# Designing a nanobody against an anti-sigma factor antagonist

The target was an anti-sigma factor antagonist from Lentzea guizhouensis, possibly one domain of the protein.

Target sequence: MSMHNSTGSVFAPTLFQDEIAIVTVKGEIDTVADEILLAEAVDVLTRPPAGLVIDLQAVTFFGSSGINFLVAVRHQAQSRGVPFAVVAAQNAVVRPLQLTCVDRIIAPYPSLSDALAAVRATGSPPAQRKQLTRPAASATPSE

Starting nanobody, numbered sequentially along the chain: DVQLVESGGGLVQPGGSLRLSCAASESIANINVLAWYRQGPGEQRELVAVITSGGKTAYADSVKGRFTISRDNAKNMVYLLMSNLRPEDTAVYYCNRRSNEPWGQGTQVTVSS

The two are predicted to dock like this:
Amino acid sequence: MSMHNSTGSVFAPTLFQDEIAIVTVKGEIDTVADEILLAEAVDVLTRPPAGLVIDLQAVTFFGSSGINFLVAVRHQAQSRGVPFAVVAAQNAVVRPLQLTCVDRIIAPYPSLSDALAAVRATGSPPAQRKQLTRPAASATPSE
Amino acid sequence: DVQLVESGGGLVQPGGSLRLSCAASESIANINVLAWYRQGPGEQRELVAVITSGGKTAYADSVKGRFTISRDNAKNMVYLLMSNLRPEDTAVYYCNRRSNEPWGQGTQVTVSS
């Protein structure tokens, strides 16, 4: 059984690579972590970065709180014109996304390098930042 | 950029208590997440506690139940109340909004018998 109320696992430092923010989440995402992670992502997005990647590779439990977090971050990134990608390959994350059909609007990349490449391909250079909000460019059907 | 200055560190015996303070140069009301970090000898900097603008808090497992983070937006202050201190809590403590931005000088906490 997971240890709730532990937020140390989800507070890995936010890193920047080529103006792309990488928010790494470890351990379990519960209702408390959901709110804190979203607050962190909003703070990061106000800079703004050239892109945002949520790295879930070290997540051990991902339920409705994690789903809510990803959907909310996606909306925040879209409203700011910031390209958004998620990294996950493990069943702990991929299966919940499939069960909720959220994978149709947020399809995770299997590695950080793939996600960074995707964000770079859709992002504008920092000096020519777009102000228009758009849905993510995805091949999956809309829900 | 907001500047954050840590204070309140010192030498304390095991089992003792200490309150760290973090004074901000500007209003912290618009900063959603504020945090305390620490870096022990020869270690990487680690997150200790966070607090959101809405008052939600979270703690590293190693300090849970012993440390309390708080913020006073009116005074532009963030606090870390540390109790039941242990030698492994010995570290330089930092207050920051982001872990990868310029850090302050921190405040040294030494727990020694």

All structures and effects on binding described here were predicted by computation, not measured.

## Design 1

The nanobody received two mutations, alanine 58 to tyrosine in CDR2 and arginine 98 to valine in CDR3. Ala58 had rested against the target's Thr7 and Phe11, while Arg98 only grazed its Thr14 and Glu40. Predicted affinity was much lower, and the starting nanobody remained the parent sequence. The complex could not be modelled reliably. Tyrosine may have crowded the target, but neither mutation was tested alone.

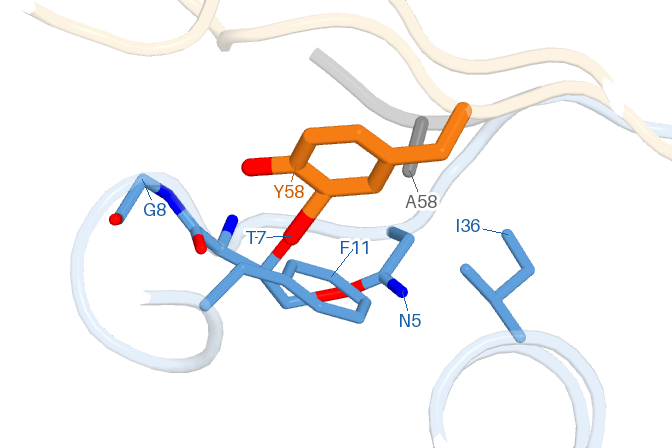
Alanine 58 to tyrosine near the target's Thr7, Phe11 and Ile36, with the old side chain gray, the new one orange and target residues blue. Only one of the repeated predictions is pictured each time, with dashes for its possible hydrogen bonds; the discussion ignores those that don't recur across predictions.

## Design 2

Valine 33 to histidine altered a CDR1 residue that sat against Ala39 and Glu40 on a target helix and hydrogen-bonded to Asp43 through its backbone. This design had lower predicted affinity and was dropped. No dependable binding mode emerged, perhaps because a larger, polar ring fitted poorly where a compact hydrocarbon had been.

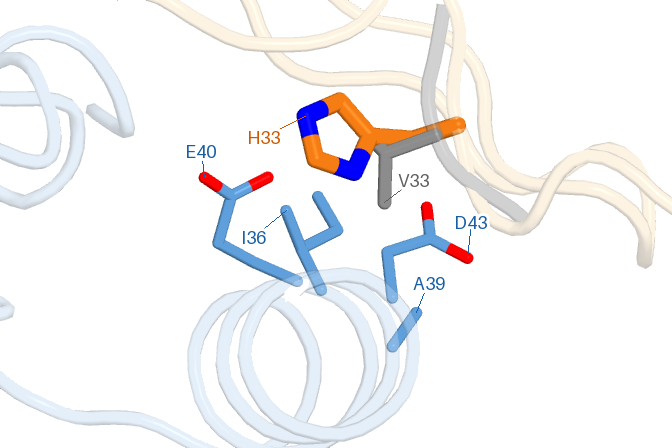
Valine 33 to histidine, laid onto the parent's pose, with the target's Ile36, Ala39, Glu40 and Asp43.

## Design 3

Also in CDR1, isoleucine 31 to valine shortened a side chain that only brushed the target's Asp43. Predicted affinity fell, and the parent sequence was kept. The variant's placement was uncertain, and so marginal a contact does not explain the loss.

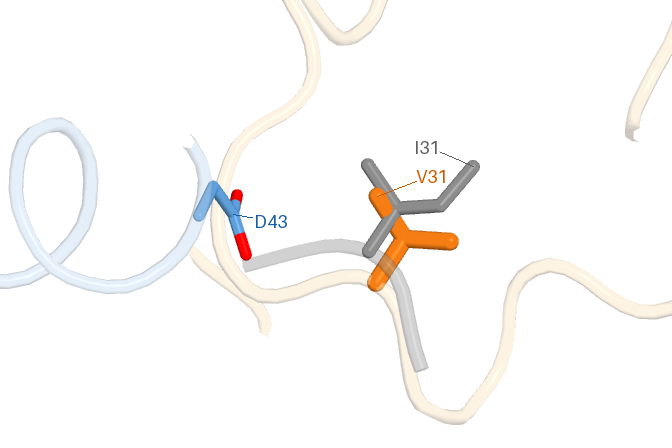
Isoleucine 31 to valine beside the target's Asp43.

## Design 4

Arginine 98 to leucine replaced the CDR3 residue that lay loosely by the target's Thr14 and Glu40. Predicted affinity was much higher, making this the new parent sequence. Leu98 nestled against the target's Phe11 and Glu40 and formed a backbone-to-backbone hydrogen bond with Thr14. Leucine probably covered nonpolar surface, including the carbon stem of Glu40, while letting the two main chains meet. Arginine had formed no salt bridge here, despite the nearby acid.

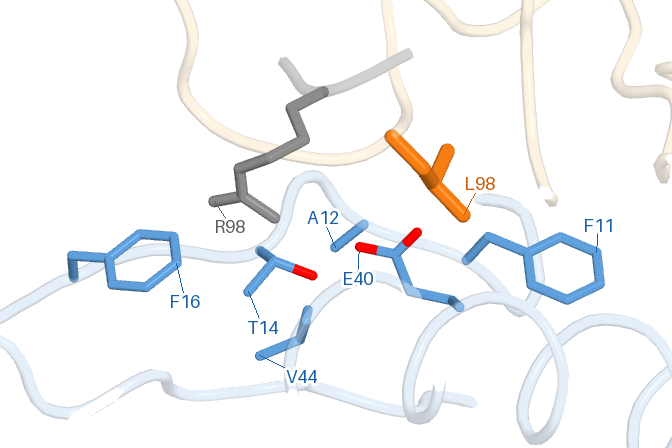
Arginine 98 to leucine among the target's Phe11, Thr14, Phe16 and Glu40.

## Design 5

The mutation was asparagine 32 to valine, in CDR1. Asn32 had leaned on the target's Ala39 and Asp43, hydrogen-bonding to the latter through both side chain and backbone. A large drop in predicted affinity followed, so valine was not retained. The model gave no trustworthy pose. Valine's side chain cannot donate a hydrogen bond, which likely weakened the hold on Asp43.

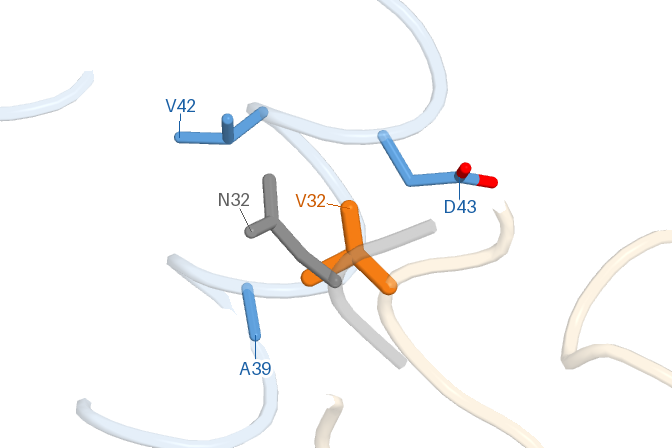
Asparagine 32 to valine near the target's Ala39, Val42 and Asp43.

## Design 6

Two CDR3 mutations came together, leucine 98 to alanine and serine 99 to threonine. Leu98 had contacted the target's Phe11, Glu40 and Thr14 backbone, and Ser99 had lain against Thr14. The pair gave much lower predicted affinity and was discarded. Ala98 kept only the Glu40 contact, while Thr99 skimmed the target's Thr14, Asp43 and Val44. Losing leucine's bulk and the backbone bond was a plausible cause, although threonine's share could not be separated.

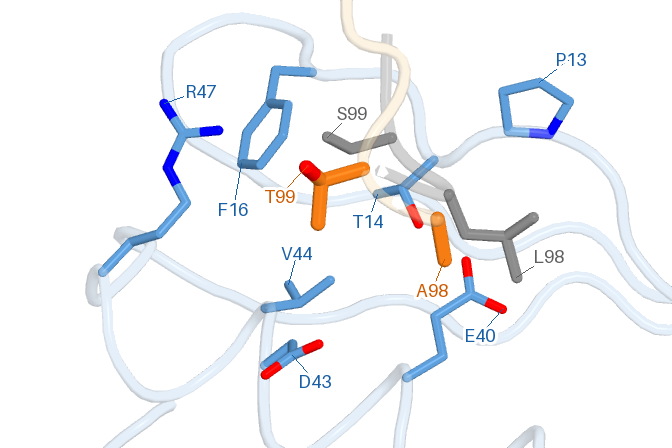
Leucine 98 to alanine and serine 99 to threonine, with the target's Thr14, Glu40, Asp43 and Val44.

## Design 7

Asparagine 32 to aspartate changed the charge, but hardly the shape, of the CDR1 residue that touched the target's Ala39 and bonded to Asp43. Predicted affinity was far lower, and the parent sequence stood. No convincing complex was obtained. Aspartate presumably removed a hydrogen-bond donor and set one negative charge against another, suggesting that polarity and size alone were not enough.

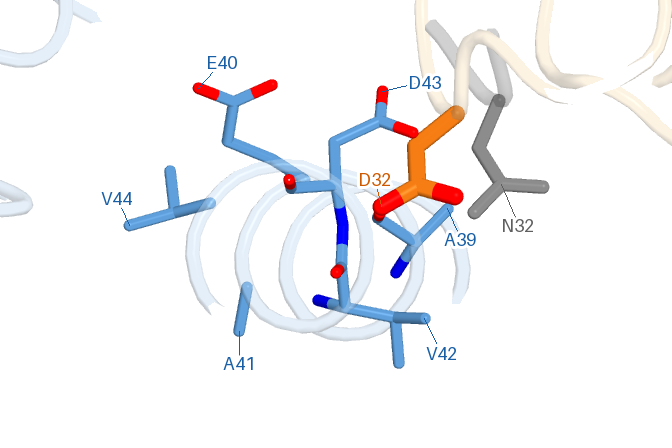
Asparagine 32 to aspartate, overlaid on the parent's pose, near the target's Ala39, Glu40 and Asp43.

## Design 8

The same substitution was made in CDR3, as asparagine 100 to aspartate. Asn100 had shared a backbone hydrogen bond with the target's Thr14 and rested against Leu15, a strand residue. Here predicted affinity rose, and the design became the parent sequence. Asp100 kept the same contacts, so they do not explain the gain. A longer-range electrostatic effect was one possibility.

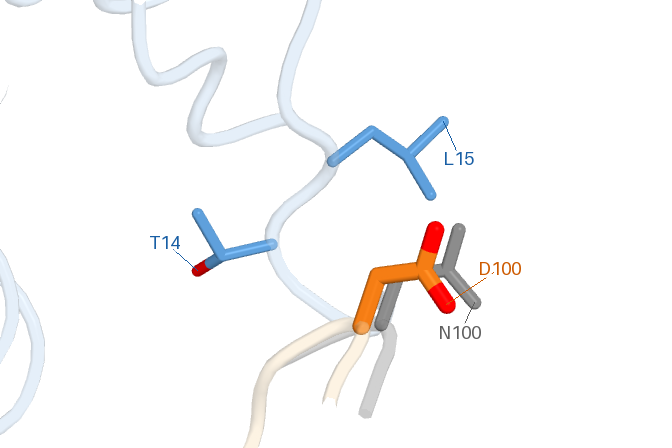
Asparagine 100 to aspartate beside the target's Thr14 and Leu15.

## Design 9

Alanine 58 to serine added a hydroxyl to the CDR2 residue now resting on the target's Phe11. Predicted affinity was essentially unchanged, and alanine stayed. Ser58 contacted the target's Thr7 instead of Phe11. A small side chain apparently could trade one neighbor for another at little cost.

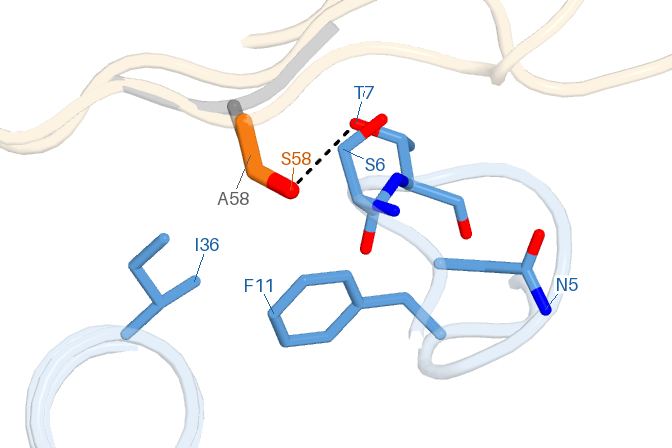
Alanine 58 to serine near the target's Thr7, Phe11 and Ile36.

## Design 10

Alanine 58 to glutamate put a longer, charged side chain at that same contact with the target's Phe11. The result was much lower predicted affinity, leaving the parent sequence in place. Glu58 still lay against Phe11 but gained no hydrogen bond or salt bridge. Holding an unpaired charge beside an aromatic ring was probably costly, whereas small, neutral serine had been tolerated.

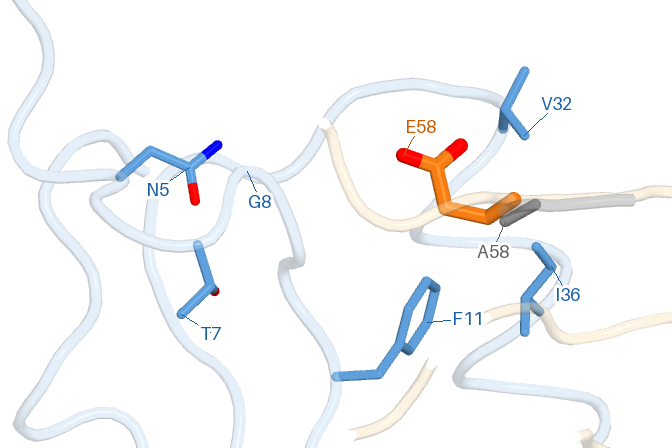
Alanine 58 to glutamate, with the target's Thr7, Phe11, Val32 and Ile36.

## Design 11

Valine 33 to threonine swapped a methyl for a hydroxyl where CDR1 met the target's Ala39 and Glu40 and made a backbone bond to Asp43. Predicted affinity dropped sharply, and the mutation was not carried forward. Yet Thr33 preserved those contacts and added hydrogen bonds to Glu40 and Asp43. The new bonds may not have repaid the cost of stripping water from polar groups. Together with histidine, this suggested a preference for a nonpolar side chain.

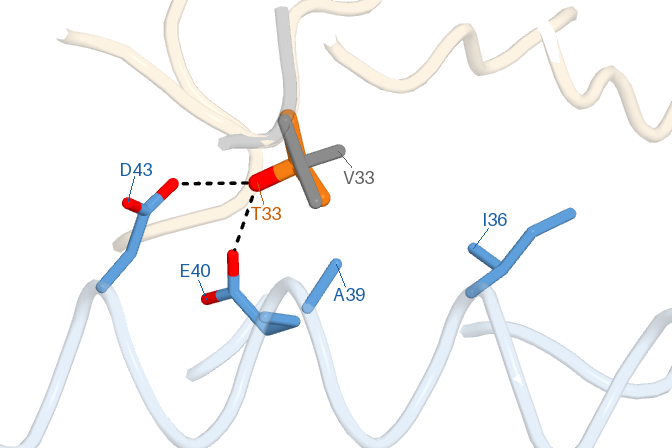
Valine 33 to threonine against the target's Ile36, Ala39, Glu40 and Asp43.

## Design 12

Aspartate 100 to arginine reversed the charge of the CDR3 residue that bonded to the target's Thr14 backbone and touched Leu15. With predicted affinity much lower, aspartate was retained. The variant could not be positioned with confidence. Negative, neutral and positive side chains had ranked in that order here, consistent with a charge preference, although arginine's length could also have interfered.

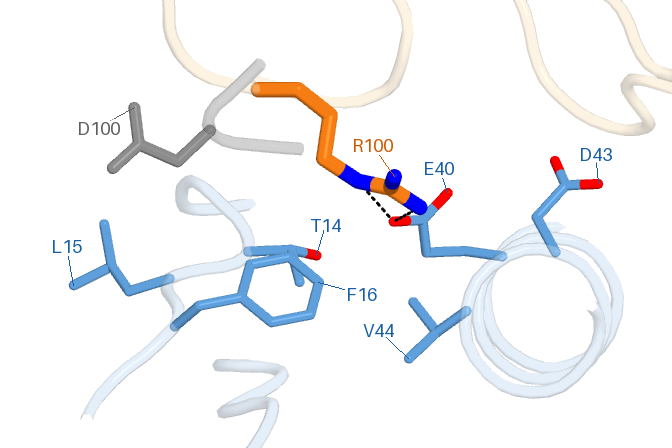
Aspartate 100 to arginine, with the target's Thr14, Leu15, Phe16 and Glu40.

## Design 13

This design combined threonine 52 to serine with tyrosine 59 to phenylalanine, both in CDR2. Thr52 had pressed on the target's Ile36, while Tyr59 by now only grazed its Asn5 and Thr7. Predicted affinity was higher, and both mutations entered the parent sequence. Ser52 lightly touched the target's Glu35, Ile36 and Ala39, and Phe59 made no persistent contact. Meanwhile, the nanobody's Val33 and Lys56 gained contact with Ile36. The smaller serine may have let these neighbors close in, but neither mutation could be credited individually.

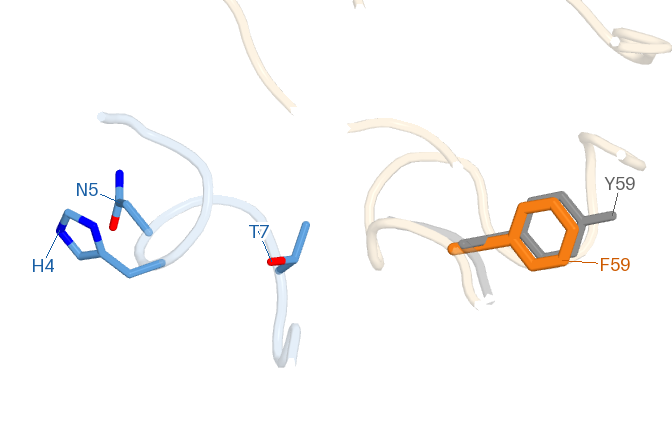
Tyrosine 59 to phenylalanine near the target's His4, Asn5 and Thr7.

## Design 14

Leucine 98 to arginine restored the original CDR3 residue. In the parent sequence, Leu98 touched the target's Glu40 and bonded to the Thr14 backbone. The reversion made predicted affinity much lower and was set aside. The nanobody shifted, leaving Arg98 with only a glancing contact to the target's Asp43 and bringing its own Asp100 against the target's Phe16. As in the starting nanobody, arginine lacked the Thr14 bond, supporting the inference that leucine helped seat this loop.

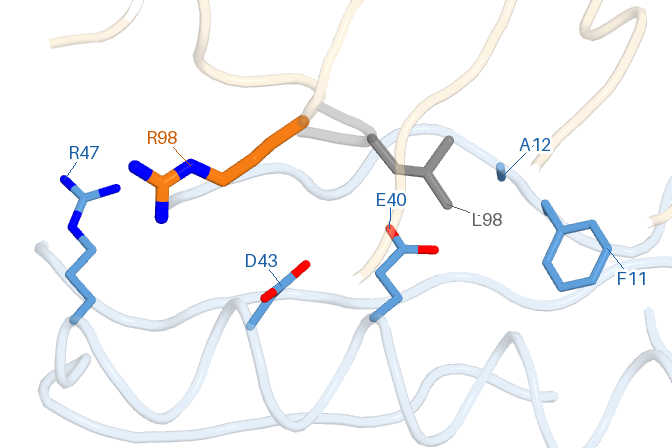
Leucine 98 to arginine among the target's Phe11, Glu40, Asp43 and Arg47.

## Design 15

Asparagine 32 to tryptophan introduced a large ring where CDR1 touched the target's Ala39 and hydrogen-bonded to Asp43. Predicted affinity fell steeply, so the parent sequence was unchanged. No reliable arrangement of the two proteins was found. Tryptophan can donate a hydrogen bond, but was probably too bulky to do so here. Considered with valine and aspartate, it pointed to a need for a compact, neutral donor.

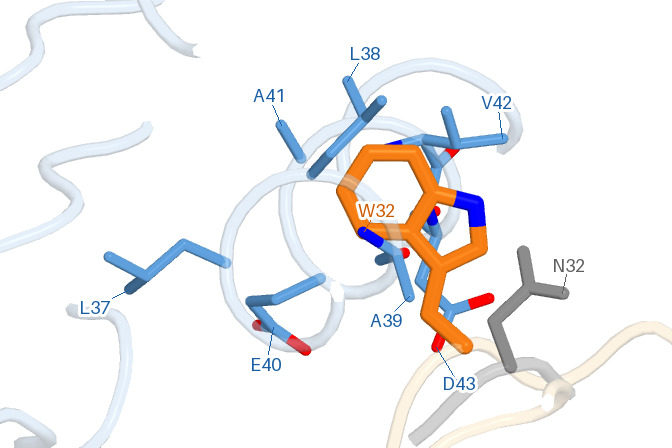
Asparagine 32 to tryptophan, superimposed on the parent's pose, by the target's Ala39, Val42 and Asp43.

## Design 16

Alanine 58 to valine in CDR2 was paired with leucine 98 to lysine in CDR3. Ala58 had touched the target's Phe11, and Leu98 its Glu40 and Thr14 backbone. Predicted affinity came out much lower, and neither mutation was kept.

New contacts were nevertheless plentiful. Val58 met the target's Thr7, Val10, Phe11 and Ile36. Lys98 kept the Thr14 bond, formed a salt bridge with Glu40 and hydrogen-bonded to the target backbone at Val10 and Ala12. The nanobody's Ala60 and Asp61 also reached the target's Phe11 and Asn5, respectively. However, the nanobody's Val50 lost Phe11 and Ile36, and its Val33 lost Ile36. That nonpolar packing may have been worth more than the additions, though either mutation could have disturbed it.

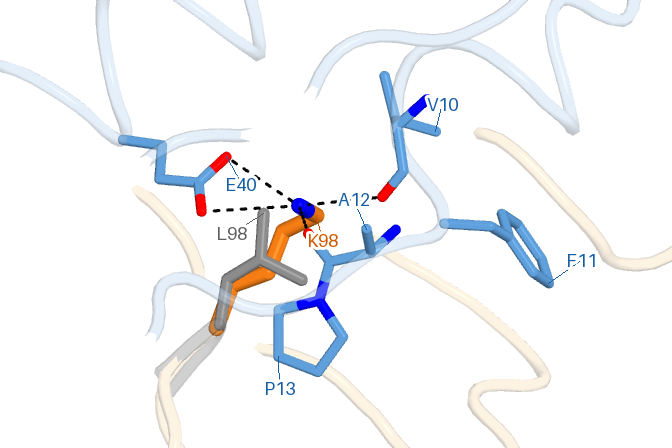
Leucine 98 to lysine, with the target's Val10, Phe11, Ala12 and Glu40.

## Design 17

Serine 99 to lysine lengthened a CDR3 residue that lightly touched the target's Thr14, Phe16 and Glu40. Predicted affinity was lower, and serine was kept. Lys99 merely brushed the target's Pro13 and Thr14, while neighboring Leu98 showed an added backbone hydrogen bond to Thr14. Lysine found no salt bridge, but the contacts do not clearly explain the decline.

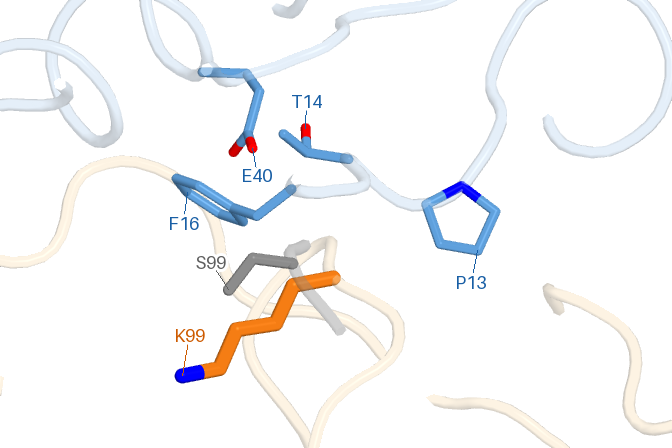
Serine 99 to lysine near the target's Pro13, Thr14, Phe16 and Glu40.

## The final design and the target's preferences

Design 13 was the best overall, with a confidently modelled interface and much higher predicted affinity than the start. It carried threonine 52 to serine, tyrosine 59 to phenylalanine, arginine 98 to leucine and asparagine 100 to aspartate.

Final sequence: DVQLVESGGGLVQPGGSLRLSCAASESIANINVLAWYRQGPGEQRELVAVISSGGKTAFADSVKGRFTISRDNAKNMVYLLMSNLRPEDTAVYYCNRLSDEPWGQGTQVTVSS

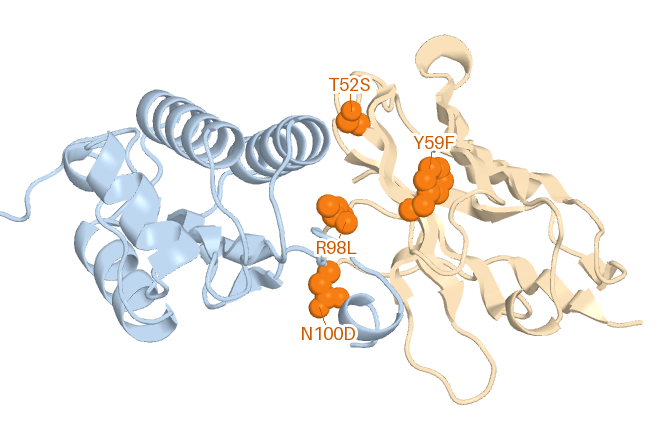
The whole final complex, with the target pale blue, the nanobody pale orange and side chains that differ from the start as orange spheres.

Along the target's helix, the predictions favored nanobody Asn32 as a compact, neutral donor to Asp43, and nonpolar Val33 against Ile36, Ala39 and Glu40. They also preferred Ile31 to valine. The target's Phe11 was covered by framework Leu47 and CDR2 Val50 and Ala58, with Val50 and Lys56 also meeting Ile36. Position 58 did best with a small, uncharged residue, and Ser52 and Phe59 were favored as a pair.

In CDR3, the predictions favored leucine at 98, serine at 99 and aspartate at 100. Leu98 and Asp100 both bonded to the target's Thr14 backbone and rested against its Glu40 and Leu15, respectively, while the nanobody's Glu101 formed a salt bridge with the target's Arg47.

The predictions argued against replacing Asn32 with a nonpolar, acidic or bulky residue, and against polar residues at 33, glutamate at 58 and positive charges at 98 to 100, despite the target's acidic helix. They favored preserving close nonpolar packing and backbone hydrogen bonds over simply adding polar contacts.